The site on this target, an ATP-dependent DNA helicase Hel308-like domain-containing protein from Candidatus Poseidoniales, posed a problem of mixed chemistry. Its helices and loops placed nonpolar side chains among acidic and basic ones, so a binder had to cover greasy surface without stranding charges away from water. The binder was a 122-residue nanobody (VHH). All structures and outcomes described here came from computation, with no experimental measurement.

Target sequence: MGLRKATEIIAGLDDETTLSPYSILHLIATVPDFMVLWPRKPEEKLLMTKRLAHEGHELVTRDLLMASNLDLDPLVHTKSALTMEDWIEELSHRGIEQKLGVAPGDLRVRIDLADWLLYASKEITRHEEGDDALLQQPRKQLIEMLDELRLRIINGCRPDLLELVSIRGVGRVRARHMAKYGVRTVDDVLELTEKDQQRLADEWGWSRQLVDGIMEKAGKVRRALRRR

Starting nanobody: QVQLQESGGGLVQAGGSLRLSCAASGNISSIRGVGWYRQAPGKEREFVASIFSDGTTNYADSVKGRFTISRDNAKNTVYLQMNSLKPEDTAVYYCAVWPRGRGEPFLEPKYWGQGTQVTVSS

Computed backbone of the complex, before any changes:
């Protein structure tokens, strides 16, 4: 199934079908350009079989796989989607490798492919011809979902961290650590006192150079947000 | 100044449930976030859960899926619903507040309750 067809399926879902990050990632994993992840361990096959059975109506590709008579293994697509879901739900590299047998390098390749395919899907949705002003709001909502999912896949985080991870030097681990203390926005970072900044250095193991750089980059991000 | 009073602790069998309450008084308009911490004998105090003024919640990995933090703004009270309790959840549970305001610290709570004992028997 090509990306254009997959995108049209997502865009054509009725209001009664729940569209989730997982279902989008599962569909992305069926595209020929995606490098499939093969199940290896018996326990991962059980996990994948349970997920496939439990999430059946969210998996828009299931009926196509069953009807197409293609030599496709639905467990392969499920493993790929589960791996990316665990990543955007902030499971560690070690946790993903222990659970699913996916090494960090293999994960990085799939993250990059998913990012590119999600971008392409967004552009297809944005340029879709047809009727029309009446469909602009559903397409705008899908574009926003795809944009958010891209940021989540690039950064490996839940949506609440997306502002923090926009600051260079703040990745998923540092962002989640700060969020536990209520530092959640660029403004929150800029309001960190000198005592807070010293605690980052003394207690969290951040170099002072790193802390200073993050404060500078947070300032740049805030200026960029305000110009919009 | 904010004063915190925990309640709801007690003895419960493994698999049971408890709901802790943290009632806040004083300058409650200056609360940015409320958290629960716990300290078992001989161990350091550890983070359990937090809820912020925008409703966003965080949980320690060891309690995720079993504990739920919530807030009742009308009563100025934060709750910690603890389900499927295990003996390793035994600790003194503390409510803590991060104040809102210019110059207030972010990375440590400023105000703490006295704590409430939770004991989970096997």
């Amino acid at each position: 199934m090509g990306l254009r067809k997959a995108t049209e399926i997502i865009a054509g879902l009725d209001d009664e079908t729940t569209l989730s990050p997982y279902s989008i990632l599962h569909l992305i994993a069926t595209v020929p350009d995606f490098m499939v992840l093969w199940p290896r361990k018996p326990e991962e096959k059980l996990l994948m079989t349970k997920r496939l059975a439990h999430e059946g109506h969210e998996l828009v590709t299931r009926d196509l796989l069953m009807a197409s008579n293609l030599d496709l293994d639905p467990l392969v697509h499920t493993k790929s989607a589960l791996t990316m879901e665990d990543w955007i739900e902030e499971l560690s590299h070690r946790g993903i490798e222990q659970k699913l047998g996916v090494a960090p390098g293999d994960l990085r390749v799939r993250i990059d492919l998913a990012d590119w395919l999600l971008y392409a899907s967004k552009e297809i949705t944005r340029h879709e011809e047809g009727d029309d002003a009446l469909l602009q709001q559903p397409r705008k909502q899908l574009i926003e979902m795809l944009d958010e999912l891209r940021l989540r896949i690039i950064n490996g985080c839940r949506p609440d961290l997306l502002e923090l991870v926009s600051i260079r030097g703040v990745g998923r681990v540092r962002a989640r650590h700060m969020a536990k203390y209520g530092v959640r926005t660029v403004d929150d970072v800029l309001e960190l006192t000198e005592k807070d900044q010293q605690r980052l250095a003394d207690e969290w193991g951040w170099s002072r150079q790193l802390v200073d750089g993050i404060m500078e980059k947070a300032g740049k991000v805030r200026r960029a947000l305000r110009r919009r | 100044q904010v004063q915190l009073q925990e309640s709801g602790g007690g003895l419960v069998q493994a698999g049971g449930s408890l709901r802790l309450s943290c009632a806040a008084s004083g300058n409650i308009s200056s609360i940015r976030g409320v958290g629960w911490y716990r300290q078992a004998p001989g161990k350091e105090r550890e983070f359990v859960a937090s809820i912020f003024s925008d409703g966003t919640t965080n949980y320690a990995d060891s309690v995720k899926g079993r504990f739920t933090i919530s807030r009742d703004n009308a009563k100025n009270t934060v709750y910690l619903q603890m389900n499927s309790l295990k003996p390793e959840d035994t600790a003194v549970y503390y409510c803590a507040v991060w104040p809102r305001g210019r110059g207030e610290p972010f990375l440590e709570p400023k105000y703490w309750g006295q704590g409430t004992q939770v004991t989970v028997s096997s």

Residues were numbered sequentially along each chain, not by an antibody scheme. Each substitution was made in the working design, the best nanobody up to that point, and judged against it.

## Trial 1: Asn58Asp

Asn58Asp, in CDR2, ranked far worse than the starting design. The asparagine had only grazed the target's Lys180, and with aspartate the nanobody could not be placed reliably on the target. So faint a contact did not explain so large a loss.

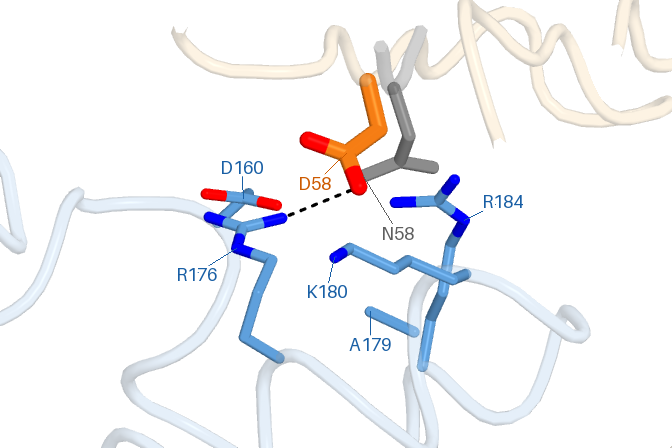
Asn58Asp with target residues including Arg176, Lys180 and Arg184, showing the old side chain in gray, the new one in orange and the target's residues in blue. Only one of the repeated predictions is pictured each time, with dashes for its possible hydrogen bonds; the discussion ignores those that don't recur across predictions.

## Trial 2: Gly103Asp

With Gly103Asp, in CDR3, predicted affinity fell sharply. Glycine had made marginal contact with the target's Thr193, and the variant had no dependable binding geometry. The loop may have needed glycine's backbone freedom, or tolerated a charge poorly here. The starting design stayed in place.

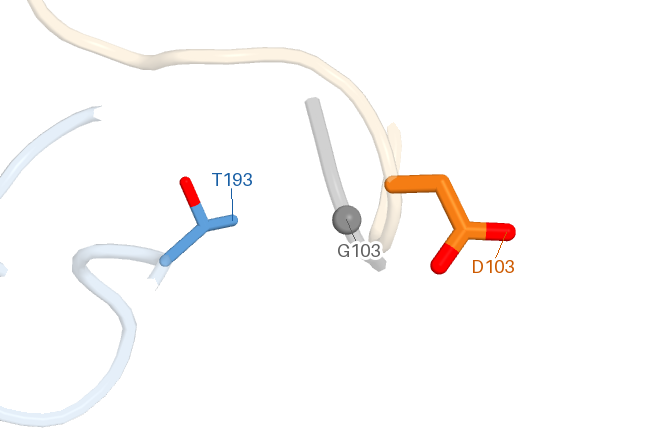
Gly103Asp beside the target's Thr193.

## Trial 3: Phe106Leu

Phe106Leu, in CDR3, outperformed the starting nanobody in silico and became the working design. Phenylalanine had lain against the target's Val183, Asp188, Glu191 and Leu192. Leucine gave up Asp188 but kept the rest, along with the backbone hydrogen bond to target Asp196. The neighbouring binder residue, Leu107, now also reached Leu192, suggesting that the smaller side chain let the loop settle more snugly onto this nonpolar patch.

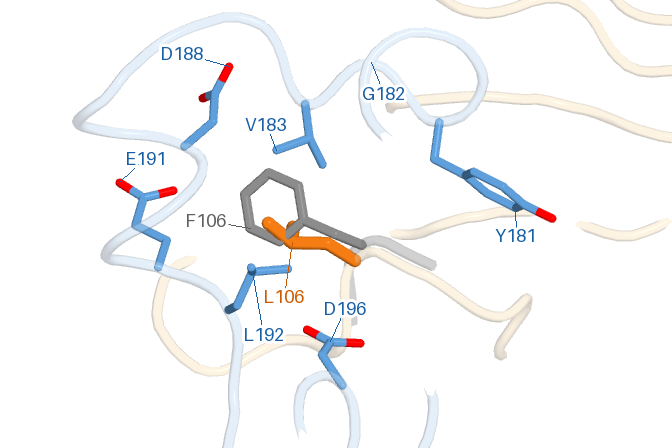
Phe106Leu among the target's Val183, Asp188, Glu191, Leu192 and Asp196.

## Trial 4: Asn58Asp with Leu106

Asn58Asp, repeated in the new working design, left predicted affinity about unchanged and was not kept. Asn58 by now rested against the target's Lys180 and hydrogen-bonded to its backbone. Aspartate kept the packing and exchanged the hydrogen bond for a salt bridge to that lysine, apparently an even trade. The contrast with trial 1 showed that a substitution's computed effect could depend on the rest of the sequence.

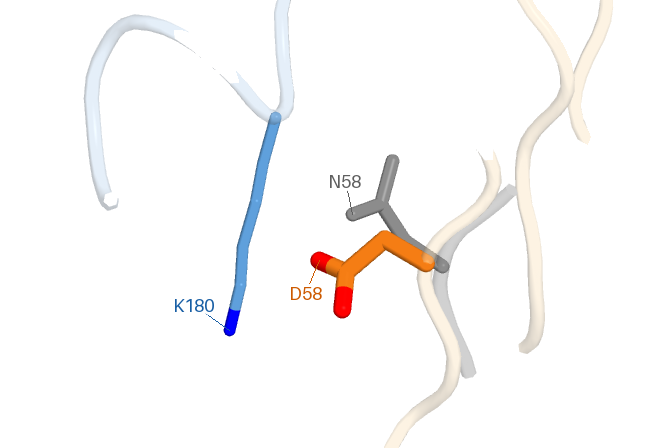
Asn58Asp beside the target's Lys180.

## Trial 5: Pro105Asn

Pro105Asn, in CDR3, ranked about level with the working design. Proline had only brushed the target's Thr193 and Asp196, whereas asparagine hydrogen-bonded to Thr193 and leaned on target Lys195. The new contacts may have merely repaid the cost of taking an amide out of water and loosening the loop. Proline was retained.

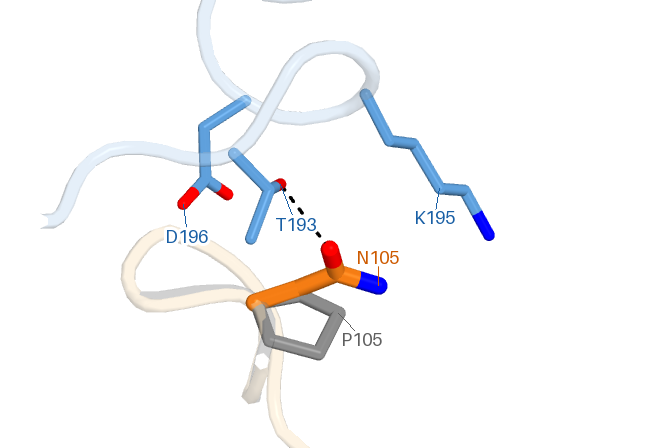
Pro105Asn with the target's Thr193, Lys195 and Asp196.

## Trial 6: Leu107Met

Leu107Met, in CDR3, was roughly equivalent by the score, so leucine stayed. Leucine had nestled among the target's Tyr181, Leu192, Asp196, Leu200 and Trp204. Methionine lost Leu192 and Trp204, picked up Met178, Val183 and Arg199, and preserved the backbone hydrogen bonds to Asp196 and Arg199. Nearby, target Lys195 gained contact with binder Pro105 but lost its salt bridge to binder Glu108. A flexible nonpolar chain of similar size seemed to serve equally well.

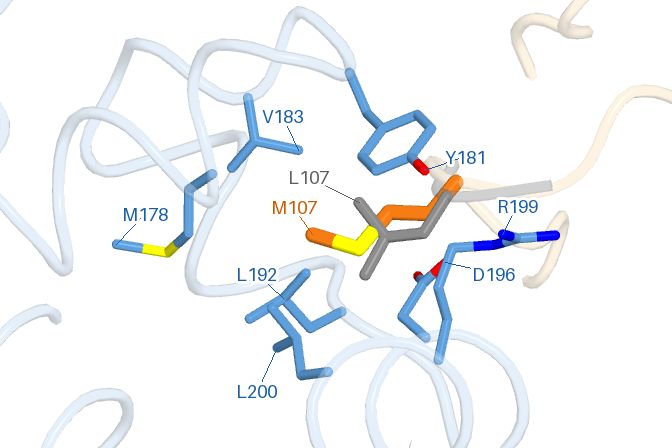
Leu107Met among target residues including Met178, Tyr181, Val183, Leu192 and Leu200.

## Trial 7: Leu107Asn

Leu107Asn was far inferior by the score. Where leucine had occupied the hydrophobic pocket around the target's Tyr181 and Leu200, asparagine yielded no credible complex. The side chains are close in size, so polarity was the likely cause: a buried amide sheds water and needs hydrogen-bond partners in return.

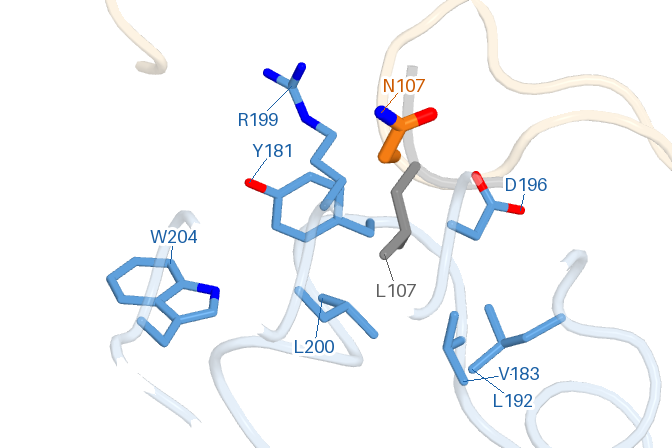
Leu107Asn with target residues including Tyr181, Leu192, Leu200 and Trp204.

## Trial 8: Leu107Trp

Leu107Trp underperformed heavily in silico. Leucine's fit against the target's Tyr181, Leu192, Leu200 and Trp204 gave way to an uncertain placement of the nanobody. Hydrophobicity alone appeared insufficient, probably because the rigid indole was too large for a space that had accepted leucine and methionine.

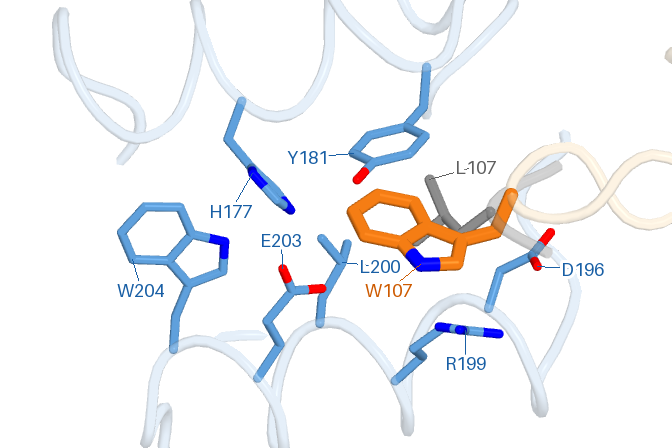
Leu107Trp with target residues including Tyr181, Arg199, Leu200 and Trp204.

## Trial 9: Asn58Arg

Asn58Arg caused a steep fall in predicted affinity. Asparagine had engaged both the side chain and the backbone of the target's Lys180, while the arginine variant had no trustworthy bound structure. A long, positive side chain plausibly sat poorly near that lysine and the target's Arg176. Asn58 was kept.

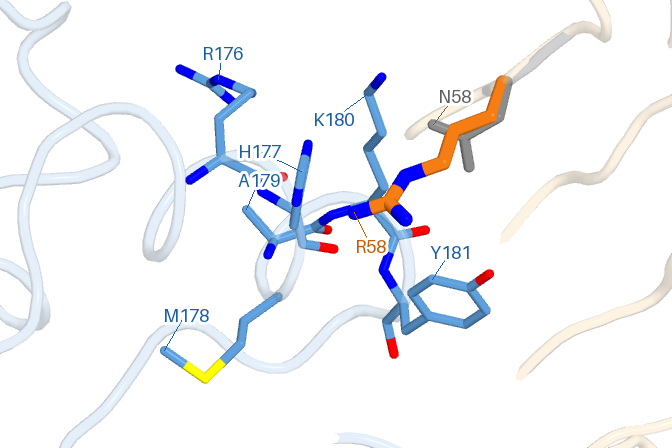
Asn58Arg laid onto the earlier design's pose, with target residues Arg176 through Tyr181.

## Trial 10: Trp98Phe

Trp98Phe, in CDR3, ranked better and was carried forward alongside Leu106. Both rings lay against the target's Tyr181, and the gains appeared elsewhere. The binder's framework Phe47 and CDR2 Phe52 came into contact with target Lys180, and binder Ser50 hydrogen-bonded to that lysine's backbone. The smaller ring may have let this face of the nanobody draw closer.

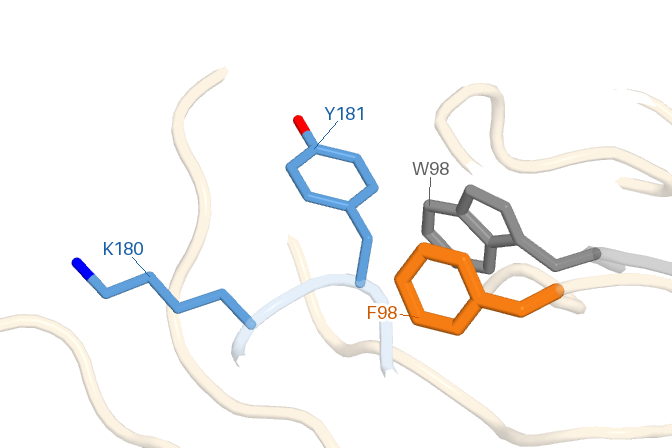
Trp98Phe beside the target's Lys180 and Tyr181.

## Trial 11: Phe98Ala

Phe98Ala ranked far worse than the new working design. Alanine lost the target's Tyr181 and made no lasting contact of its own. The binder's Arg32 and Phe52 also let go of Tyr181, gaining a salt bridge to target Asp188 and contact with target Arg184, respectively, while binder Thr56 shifted its packing from Arg184 to target Asp160. Removing the ring seemed to unseat the surrounding interface.

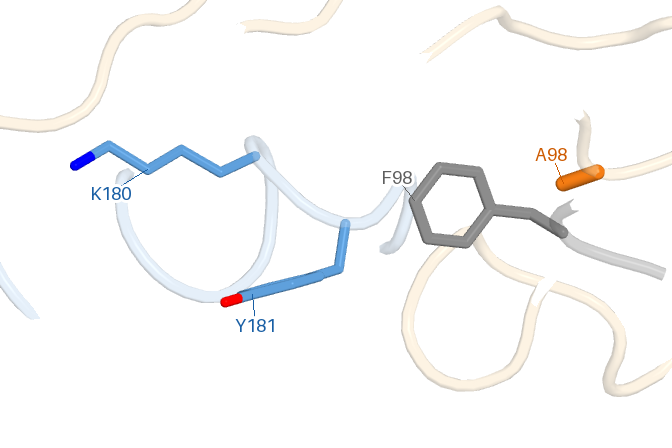
Phe98Ala with the target's Lys180 and Tyr181.

## Trial 12: Phe98Val

Phe98Val was greatly inferior by the score. Valine scarcely reached the target's Tyr181, and a new hydrogen bond from binder Arg32 to the backbone of target Gly182 did not compensate. Together with the alanine result, this suggested that position 98 needed the reach and flat face of a ring. Phenylalanine remained.

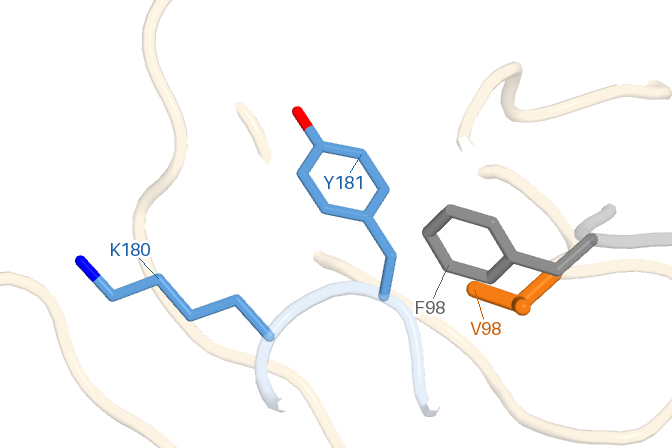
Phe98Val with the target's Lys180 and Tyr181.

## Trial 13: Leu106Ile

Leu106Ile underperformed in silico and was dropped. Isoleucine held on to the target's Val183 and Leu192 and kept the backbone hydrogen bond to Asp196, but lost leucine's contact with Glu191. Because the residues are isomers, shape was the probable reason, with a branch next to the backbone fitting less well.

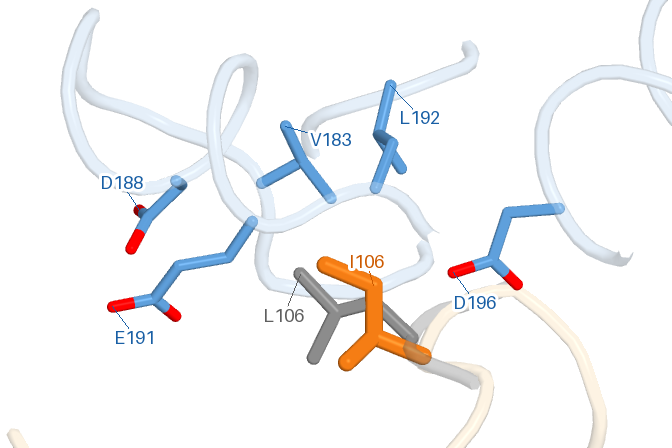
Leu106Ile among the target's Val183, Asp188, Glu191, Leu192 and Asp196.

## Trial 14: Phe52Leu

With Phe52Leu, in CDR2, predicted affinity rose, and the substitution joined the working design. Phenylalanine had covered the target's Lys180, Tyr181 and Gly182, whereas leucine sat against Gly182 and Arg184. In the binder's CDR1, Arg32 moved its hydrogen bond from the backbone of Tyr181 to that of Gly182, packed there, and formed a salt bridge with target Asp188.

Binder Thr56 stopped packing against Arg184, and binder Asn58 lost a hydrogen bond to the backbone of target Ala179. The benefit probably lay in the rearrangement as a whole, since the same salt bridge had not rescued Phe98Ala.

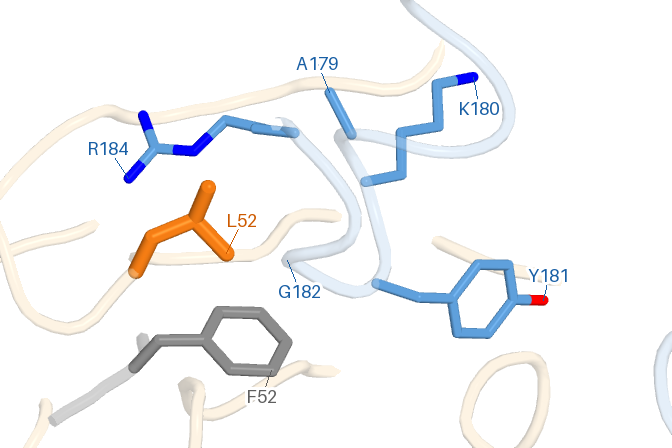
Phe52Leu with the target's Ala179, Lys180, Tyr181, Gly182 and Arg184.

## Trial 15: Thr56Tyr

Thr56Tyr, in CDR2, ranked much worse. Threonine had hydrogen-bonded to the target's Arg184. Tyrosine instead bonded to target Asp160 and Arg176 and lay against Asp160 and Arg184. Meanwhile binder Arg32 lost target Gly182 and Asp188 and returned to the backbone of Tyr181. The bulky ring may have won its own contacts at the expense of the arrangement around it, and threonine stayed.

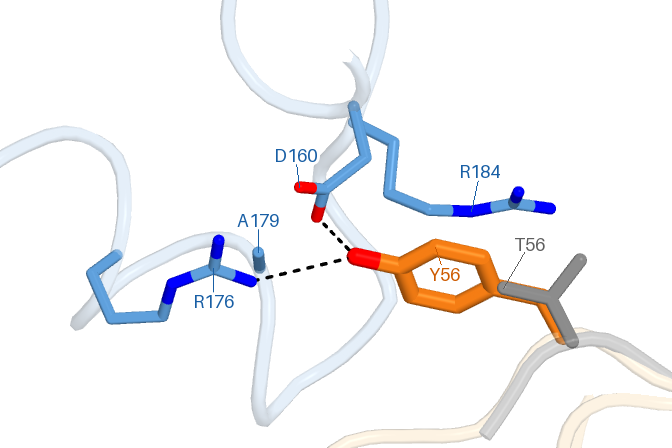
Thr56Tyr with the old binder laid onto the new pose, showing the target's Asp160, Arg176, Ala179 and Arg184.

## Trial 16: Leu107Tyr

Leu107Tyr underperformed by a wide margin in silico. Leucine's contacts had by then grown to include the target's Met178 and Val183, and tyrosine produced no convincing binding mode. As with tryptophan, an aromatic ring was probably too bulky for the pocket, and the hydroxyl may have added a cost of burial.

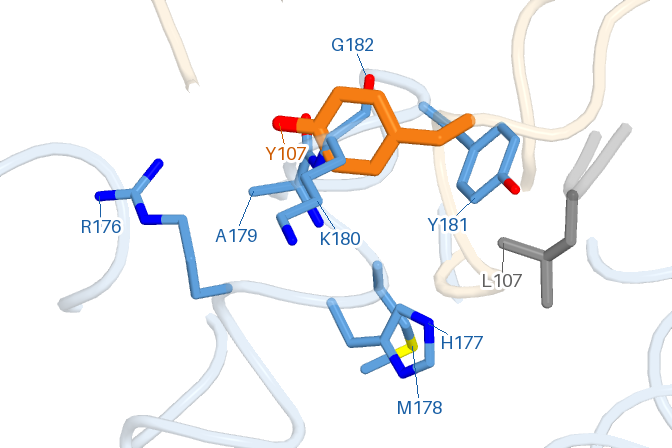
Leu107Tyr laid onto the earlier design's pose, with target residues Arg176 through Gly182.

## Trial 17: Pro105Gly

After Pro105Gly, predicted affinity fell a long way, so proline was kept. It had rested on the target's Lys195, and the glycine variant could not be positioned with any certainty. Since asparagine had been tolerated in an earlier working design, excess flexibility just ahead of binder Leu106 and Leu107 seemed a likelier cause than a strict need for proline.

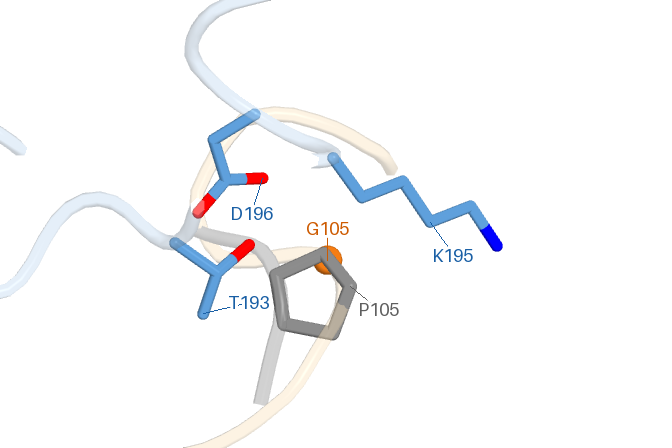
Pro105Gly with the target's Thr193, Lys195 and Asp196.

## The resulting design

The best design overall carried Phe52Leu + Trp98Phe + Phe106Leu. It was far superior to the starting nanobody by the score, although its interface was predicted with only moderate confidence.

Final sequence: QVQLQESGGGLVQAGGSLRLSCAASGNISSIRGVGWYRQAPGKEREFVASILSDGTTNYADSVKGRFTISRDNAKNTVYLQMNSLKPEDTAVYYCAVFPRGRGEPLLEPKYWGQGTQVTVSS

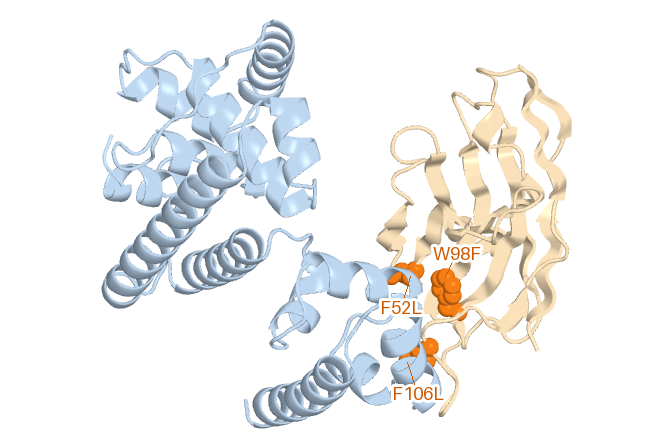
The whole final complex, with the target in pale blue, the binder in pale orange and the side chains that differ from the start as orange spheres.

## What the target wanted

The predictions favored a compact nonpolar core supplied by CDR3. Binder position 107 needed leucine or methionine in the pocket around the target's Tyr181 and Leu200. Position 106 did best with leucine against target Val183 and Leu192, and both positions hydrogen-bonded through their backbones to target Asp196. Position 98 needed an aromatic ring on Tyr181, preferably phenylalanine, while leucine at CDR2 position 52 suited the target's Gly182 and Arg184. Each retained substitution replaced an aromatic residue with a smaller hydrophobic one.

Polar contacts ringed this core in the final model. Binder Arg32 paired with target Asp188 and Glu191, binder Asp54 with target Arg184, and binder Glu108 with target Lys195, though none of these binder residues was varied. Small polar side chains were favored at binder positions 56 and 58.

The predictions argued against asparagine or large aromatics at 107, isoleucine at 106, small aliphatic residues at 98, tyrosine at 56, arginine at 58, aspartate at 103 and glycine at 105. Aspartate at 58 was neutral at best. Overall, they favored side chains sized to let their neighbours fit over ones that simply added contacts of their own.